# Mutating a minibinder against a CopC domain-containing protein

The target is a CopC domain-containing protein from Alphaproteobacteria.

Target sequence: MPFRSRPPIKLATFAFALGTLALATAVEAHPRLVASSPAANGTIASTNELKLTFSEALVAQFSGMNVLMTDMPGMKMTSPMSVGAVTSTVAADGKTLVGTLKTPLPAGTYTLGWHAVTADTHRVEGSYSFTVK

Starting binder sequence: MIVEEDFLQKTDLKGRIHRFDYIIKLENGKYLPYALASHYDGDNVESWGLEPDEGQDSLDDALKVLETAFDNFVGMFDN

In silico complex, binder last:
Amino acid sequence: MPFRSRPPIKLATFAFALGTLALATAVEAHPRLVASSPAANGTIASTNELKLTFSEALVAQFSGMNVLMTDMPGMKMTSPMSVGAVTSTVAADGKTLVGTLKTPLPAGTYTLGWHAVTADTHRVEGSYSFTVK
Amino acid sequence: MIVEEDFLQKTDLKGRIHRFDYIIKLENGKYLPYALASHYDGDNVESWGLEPDEGQDSLDDALKVLETAFDNFVGMFDN
């Protein structure tokens, strides 16, 4: 029957607060496509200009888009057809990717693919379909 | 059953050749146009298959689908 009372160590606890506070500030925003022309699943007249507006500022050199024709009027393609190079720039708002084609898109169904790099170095990509009448 | 087999062709001002080789099938009372779209630029050729979205009520309507698609195909290569 050994009994030994030891006083509780009241001063053994010290705050780890500095390390914890340094880690609490890291919340990454995910850039999102917030508007587009043409709209997803939308129908438009022929155009040579495509606009994608994002939630965050873009780096033009690493952002871009491509367009593939998937249907001609009344006919589906068995493989998608590139419409050619899309020259991309970032508009004055810093958030709108503007794609320019040499030739206006003829009537058909298209897939617009995009990739965007934001100023904080996040990379996102997506695609959607639209129709030209 | 194939009820028509022919082609559409146009040579542009740069000497490029745009061609559909097509067939029209009659199945279940509908005319179904199919095509192989080809683009010739000198020795280079690229081709794409085309299938109908839907059958047509007449041969003439199926030909109109092919002619409209051909015009759009040629228009892909304009500057």

None of these binders has been made or tested, so every structure and every effect on binding is a prediction.

## The helix and the loops

Problem: What does mutating the binder's alanine 69 to tryptophan do to its affinity for the target?

Solution: It sharply lowers predicted affinity, so we keep the starting design. Both side chains rest against target Met72 and Met75, but with tryptophan, binder Thr68 and Asn72 leave target Pro73, and Asn72 loses its hydrogen bond to the backbone of target Ala107. The large ring probably wedges the helix away.

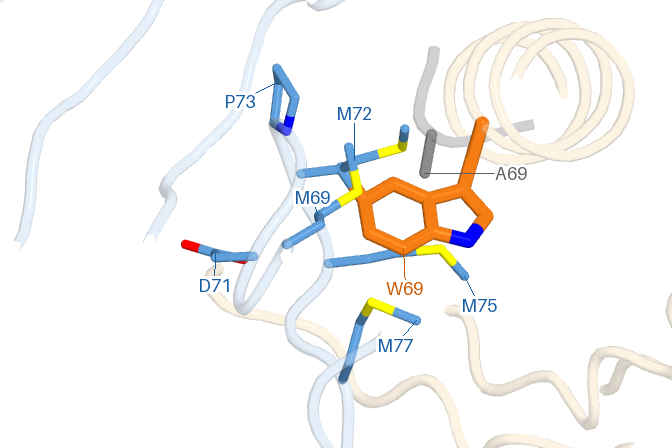
Alanine 69 (gray) to tryptophan (orange), with target residues including Met72, Pro73 and Met75 in blue. These views use one predicted model apiece and draw its polar contacts as dashes; some don't hold up in repeat predictions, and the text doesn't count them.

Problem: Would you expect aspartate 53 to serine, together with aspartate 78 to proline, to destabilise the complex?

Solution: No, the complex is predicted to be stabilised, and this becomes the best design so far. Binder Asp53 sits near target Asp71, a like charge. Serine removes that repulsion, keeps the backbone pairing with target Gly74, and hydrogen-bonds to the target backbone at Gly74 and Met75 instead of Lys76. In another loop, binder Pro78 settles against target Thr103, which aspartate only grazed. Either mutation could be responsible.

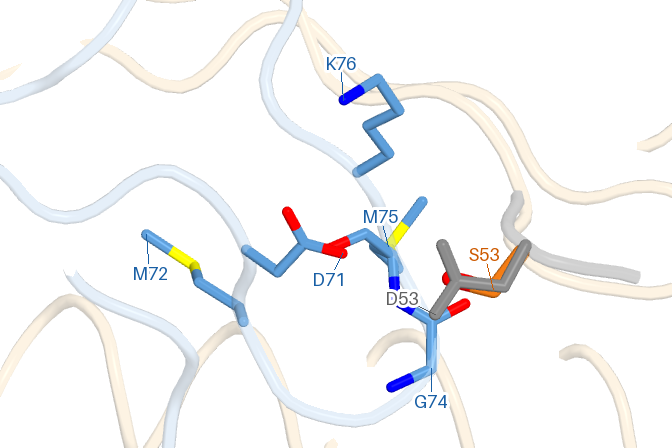
Aspartate 53 to serine, near target Asp71, Gly74 and Met75.

Problem: Is binding worse or better with asparagine 72 to phenylalanine?

Solution: Worse, by prediction, so we leave it behind. The ring keeps this helix position's contacts with target Pro73 and Pro106 and also lies against Met69, Met72, Ala107 and Gly108, but forfeits the hydrogen bond to Ala107. It touches more of the target, yet may be too bulky to sit comfortably.

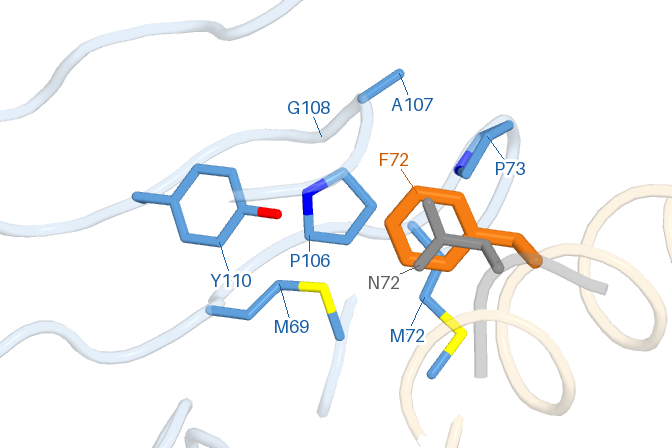
Asparagine 72 to phenylalanine, with target Met69, Pro73, Pro106 and Ala107.

## Around the target's methionines

Problem: What does leucine 50 to phenylalanine do to affinity?

Solution: It lowers computed affinity, and leucine stays. From the binder's fourth strand, either residue reaches target Met72, Met75 and Met77. The losses come elsewhere: binder Phe73 leaves target Met72, and binder Ser53 loses a hydrogen bond to target Gly74. Binder Asn72 also trades target Pro73 for Met72. The rigid ring seems to displace its neighbours.

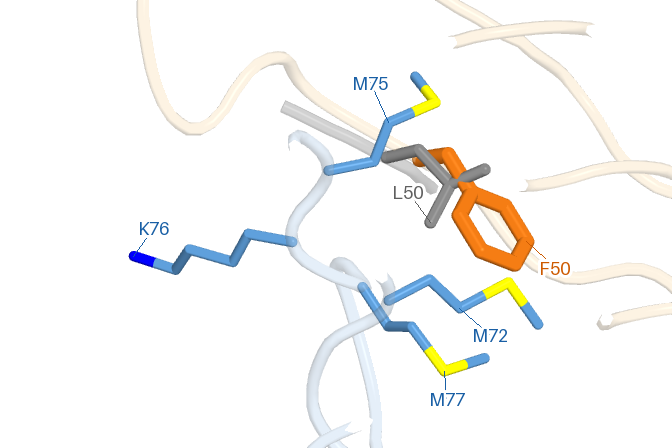
Leucine 50 to phenylalanine, among target Met72, Met75 and Met77.

Problem: Would leucine 66 to isoleucine, with alanine 69 to tyrosine, destabilise the complex?

Solution: Yes, the predicted destabilisation is severe, and both are dropped. Both original helix residues touch target Met75, and the alanine also meets target Met72. The mutant cannot be placed reliably on the target, so its contacts are unknown. The first step makes us suspect the large ring, though isoleucine may contribute.

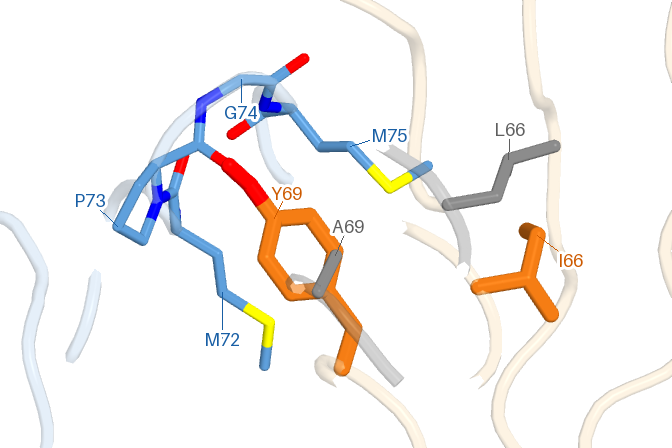
Leucine 66 to isoleucine and alanine 69 to tyrosine, near target Met72 and Met75.

Problem: Is binding worse or better with the binder's methionine 76 changed to tryptophan?

Solution: Predicted binding is worse, so methionine remains. Tryptophan retains this helix position's contacts with target Met69, Met81, Val83 and Pro106 and adds Tyr110, but neighbouring binder Phe77 loses target Met81. A flexible chain probably fits this hydrophobic patch better than a broad ring.

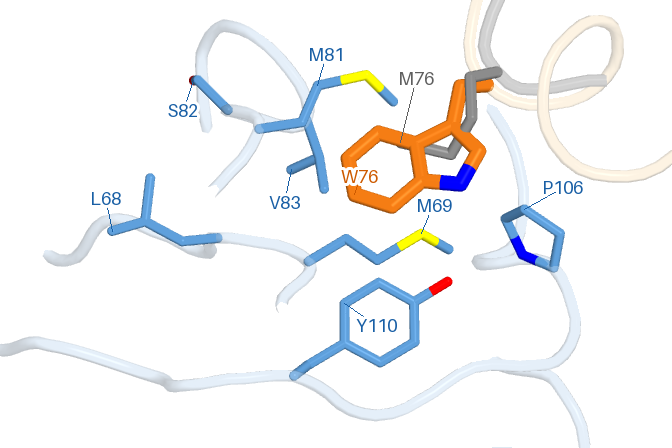
Methionine 76 to tryptophan, with target Met69, Met81, Pro106 and Tyr110.

Problem: What happens to affinity when we mutate tryptophan 48 to methionine?

Solution: Predicted affinity falls steeply, and we keep tryptophan. Both residues reach from the fourth strand to target Met77 and Met81, but in the mutant, binder Met76 loses target Pro106. Tryptophan's wide face may give the target's flexible methionines a platform that a thin chain cannot.

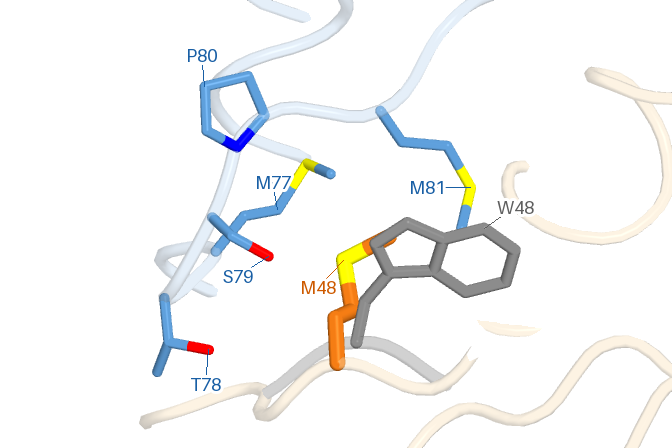
Tryptophan 48 to methionine, beside target Met77 and Met81.

Problem: Would you expect alanine 69 to glycine to destabilise the complex?

Solution: No, modelled stability stays about the same, and alanine is retained. Glycine only brushes target Met72 and Met75, against which alanine sits, and binder Asn72 loses target Pro73. This position apparently tolerates losing a methyl group far better than gaining a ring.

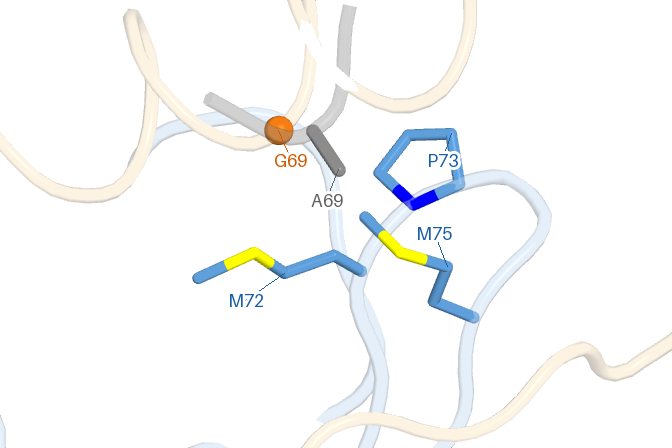
Alanine 69 to glycine, with target Met72, Pro73 and Met75.

Problem: Is binding worse or better with alanine 35 to glutamine plus phenylalanine 73 to glutamine?

Solution: Far worse in the prediction, so neither is kept. Beforehand, binder Ala35 on the third strand hardly reaches target Met75, while binder Phe73 on the helix lies against target Met72 and Met81. Afterwards there is no trustworthy bound arrangement to inspect. Replacing a ring with a polar amide among methionines is plausibly costly, but this step cannot separate the mutations.

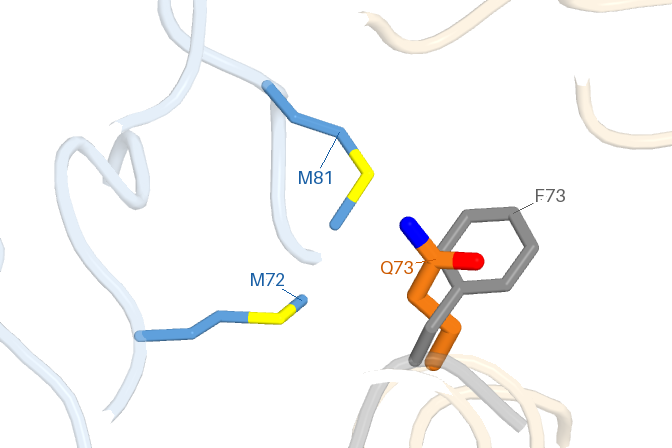
Phenylalanine 73 to glutamine, near target Met72 and Met81.

## The paired strand and the end of the helix

Problem: What does glutamate 51 to leucine do to affinity?

Solution: Nothing meaningful; predicted affinity holds steady, and glutamate stays. Both residues pair their backbone with that of target Lys76 and lean on target Thr78. Strand pairing uses main-chain atoms, which may explain why such different side chains serve equally well.

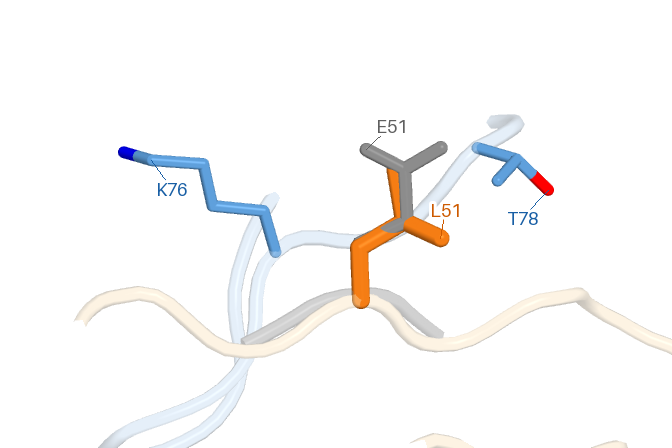
Glutamate 51 to leucine, beside target Lys76 and Thr78.

Problem: Should tyrosine 34 to phenylalanine, with phenylalanine 77 to glutamate, destabilise the complex?

Solution: Yes, the modelled complex is less stable, and both are discarded. Binder position 34 only skims target Met75 either way. Binder Glu77 gives up phenylalanine's contact with target Met81 for a salt bridge to target Lys102 and a backbone hydrogen bond with target Gly84. Binder Asn79 gains a hydrogen bond to target Ser82, while binder Pro78 leaves target Thr103. The new polar contacts apparently fail to repay the lost packing, though neither mutation is tried alone.

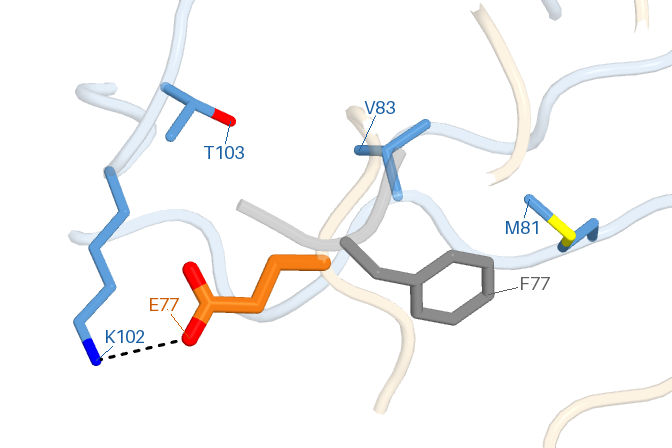
Phenylalanine 77 to glutamate, with target Met81, Lys102 and Thr103.

Problem: Is binding worse or better with the binder's methionine 76 changed to tyrosine?

Solution: Worse, as computed, so we keep methionine. Tyrosine still meets target Met69, Met81, Val83 and Pro106, and adds hydrogen bonds to the target backbone at Ser82 and Val83. These contacts do not explain the decline; as with tryptophan, a rigid ring may fit poorly.

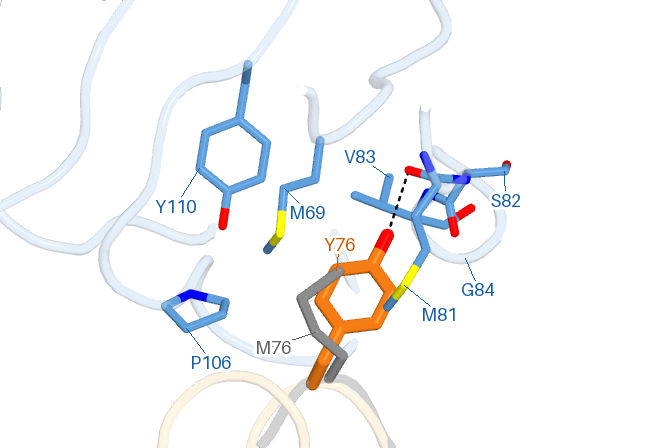
Methionine 76 to tyrosine, near target Met81, Ser82 and Val83.

Problem: What does the binder's methionine 76 to glycine mutation do to affinity?

Solution: It lowers expected affinity and is not carried forward. Glycine loses target Met69 and scarcely reaches target Met81, Val83 and Pro106. Binder Trp48 gains a hydrogen bond to the backbone of target Pro80, presumably too little to offset the uncovered patch.

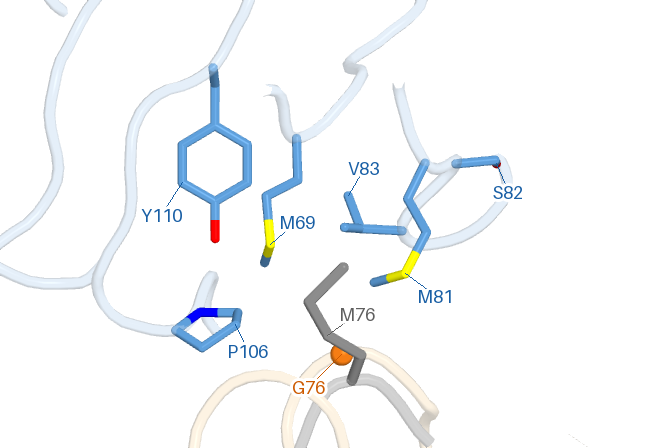
Methionine 76 to glycine, with target Met69, Met81, Val83 and Pro106.

Problem: Would you expect glutamate 51 to aspartate, with serine 53 to valine, to destabilise the complex?

Solution: No, predicted stability is essentially unchanged, and the best design so far stands. Binder Asp51 no longer reaches target Thr78, and binder Val53 exchanges serine's extra hydrogen bonds for packing against target Met75. The backbone pairings with target Lys76 and Gly74 survive, and position 53 stays uncharged, which may be what matters here.

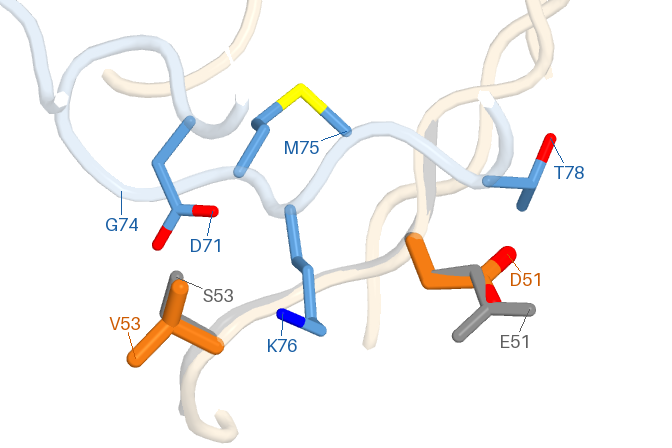
Glutamate 51 to aspartate and serine 53 to valine, along target Gly74, Met75, Lys76 and Thr78.

Problem: Is binding worse or better with tryptophan 48 to tyrosine and glycine 49 to alanine?

Solution: Modelled binding is worse, and both are set aside. Tyrosine still contacts target Met77 and Met81. Alanine preserves glycine's hydrogen bonds to target Thr78 and now also presses against it. The contacts reveal no clear cause; the smaller ring or the added methyl group could be to blame.

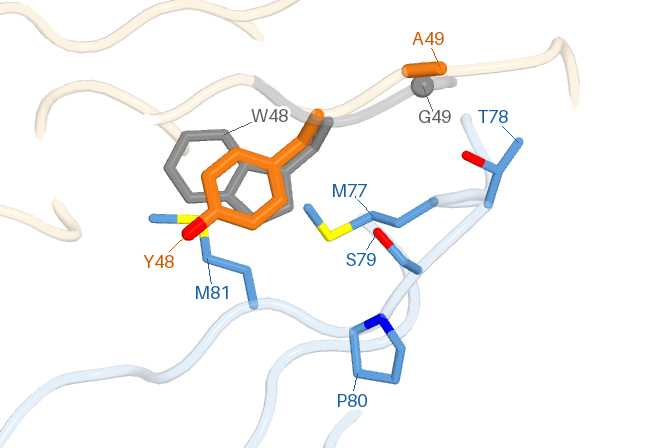
Tryptophan 48 to tyrosine and glycine 49 to alanine, near target Met77, Thr78 and Met81.

Problem: What does asparagine 72 to valine do to affinity?

Solution: It raises predicted affinity, giving a new best design so far. Valine loses the hydrogen bond to target Ala107, keeps target Pro73 and Pro106, and gains target Met69 and Met72. Phenylalanine makes a similar trade and fares worse, which suggests that this site suits a side chain that is both nonpolar and compact.

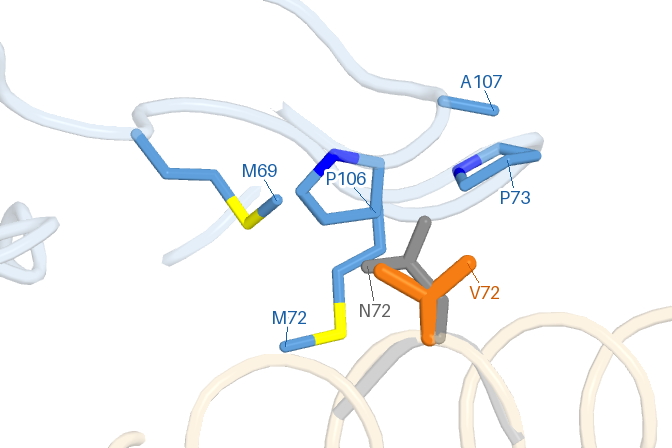
Asparagine 72 to valine, among target Met69, Met72, Pro73 and Pro106.

Problem: Would changing the binder's tryptophan 48 to methionine and methionine 76 to isoleucine destabilise the complex?

Solution: Yes, computed stability drops greatly, so we keep neither. Binder Met48 still touches target Met77 and Met81. Binder Ile76 holds target Met69 and Met81 but misses Val83 and Pro106, and binder Pro78 loses target Thr103. Since the mutation at 48 is very costly alone in an earlier step, we cannot tell how much isoleucine adds.

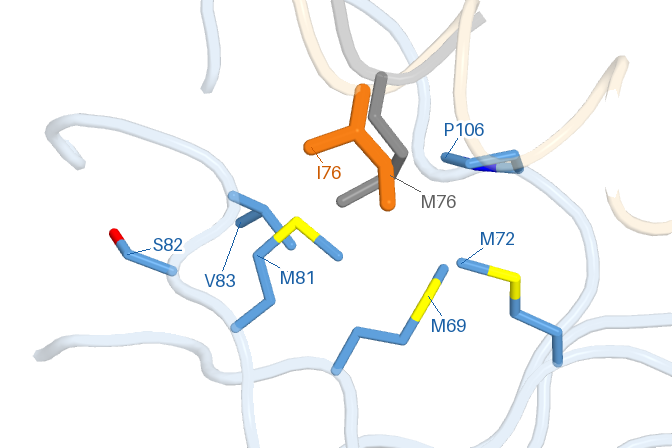
Methionine 76 to isoleucine, with target Met69, Met81, Val83 and Pro106.

## The third strand and its neighbour

Problem: Is binding worse or better with proline 33 to phenylalanine and glycine 49 to tyrosine?

Solution: Much worse, by prediction, and both are rejected. Binder position 33 touches target Met75 before and after. Binder Tyr49 keeps the backbone hydrogen bonds to target Thr78 and adds packing there, but the whole binder shifts on the target. One or both rings may demand too much room.

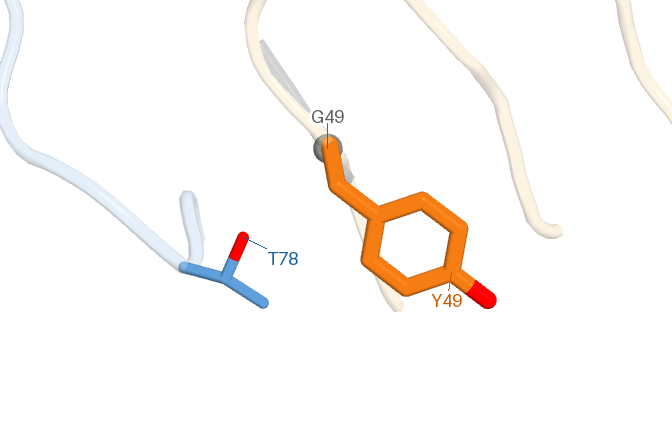
Glycine 49 to tyrosine, beside target Thr78.

Problem: What does proline 33 to valine do to affinity?

Solution: Very little; modelled affinity holds, and proline stays. Valine takes over the contact with target Met75, while binder Leu66 loses its own contact with that residue. Either small nonpolar side chain seems adequate.

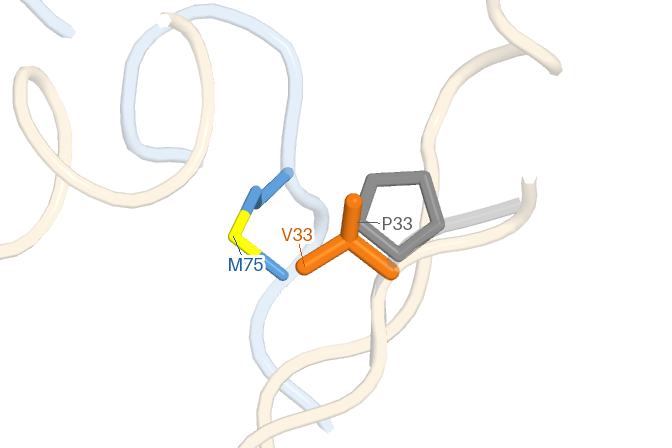
Proline 33 to valine, beside target Met75.

## The whole interface

The best design overall carries aspartate 53 to serine, asparagine 72 to valine and aspartate 78 to proline, and is predicted to bind far better than the starting design.

Final binder sequence: MIVEEDFLQKTDLKGRIHRFDYIIKLENGKYLPYALASHYDGDNVESWGLEPSEGQDSLDDALKVLETAFDVFVGMFPN

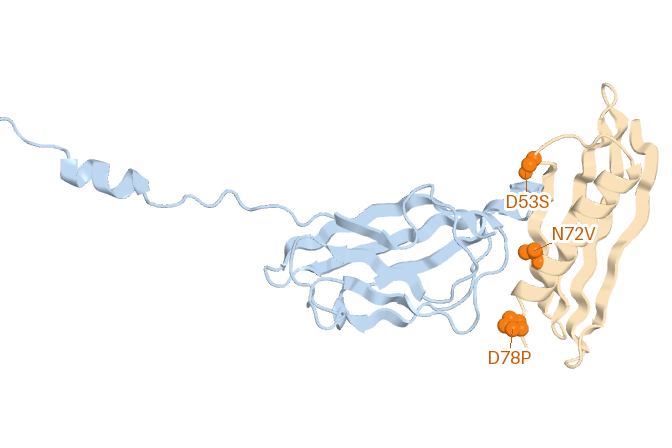
The final complex, with the target pale blue, the binder pale orange and the side chains that differ from the start as orange spheres.

What, then, does this target want? The predictions favour a binder that pairs its backbone with target Gly74, Lys76 and Thr78, and meets target Met69, Met72, Met75, Met77 and Met81 with nonpolar side chains of matching size.

On the binder's fourth strand, they favour broad tryptophan at 48 and leucine at 50, with glycine the safest choice at 49, although its replacements appear only in paired mutations. On the helix, they favour a tiny residue at 69, compact valine at 72 and flexible methionine at 76. Paired mutations suggest, less firmly, phenylalanine at 73 and 77, proline at 78 and an uncharged residue at 53, near target Asp71. Binder positions 33 and 51 allow some variation.

The predictions argue against aromatic rings at binder positions 50, 69, 72 and 76, against shrinking Trp48 or removing the side chain at 76, and probably against exchanging hydrophobic packing for polar contacts. On this surface, how well a side chain fits appears to matter more than how many residues it touches.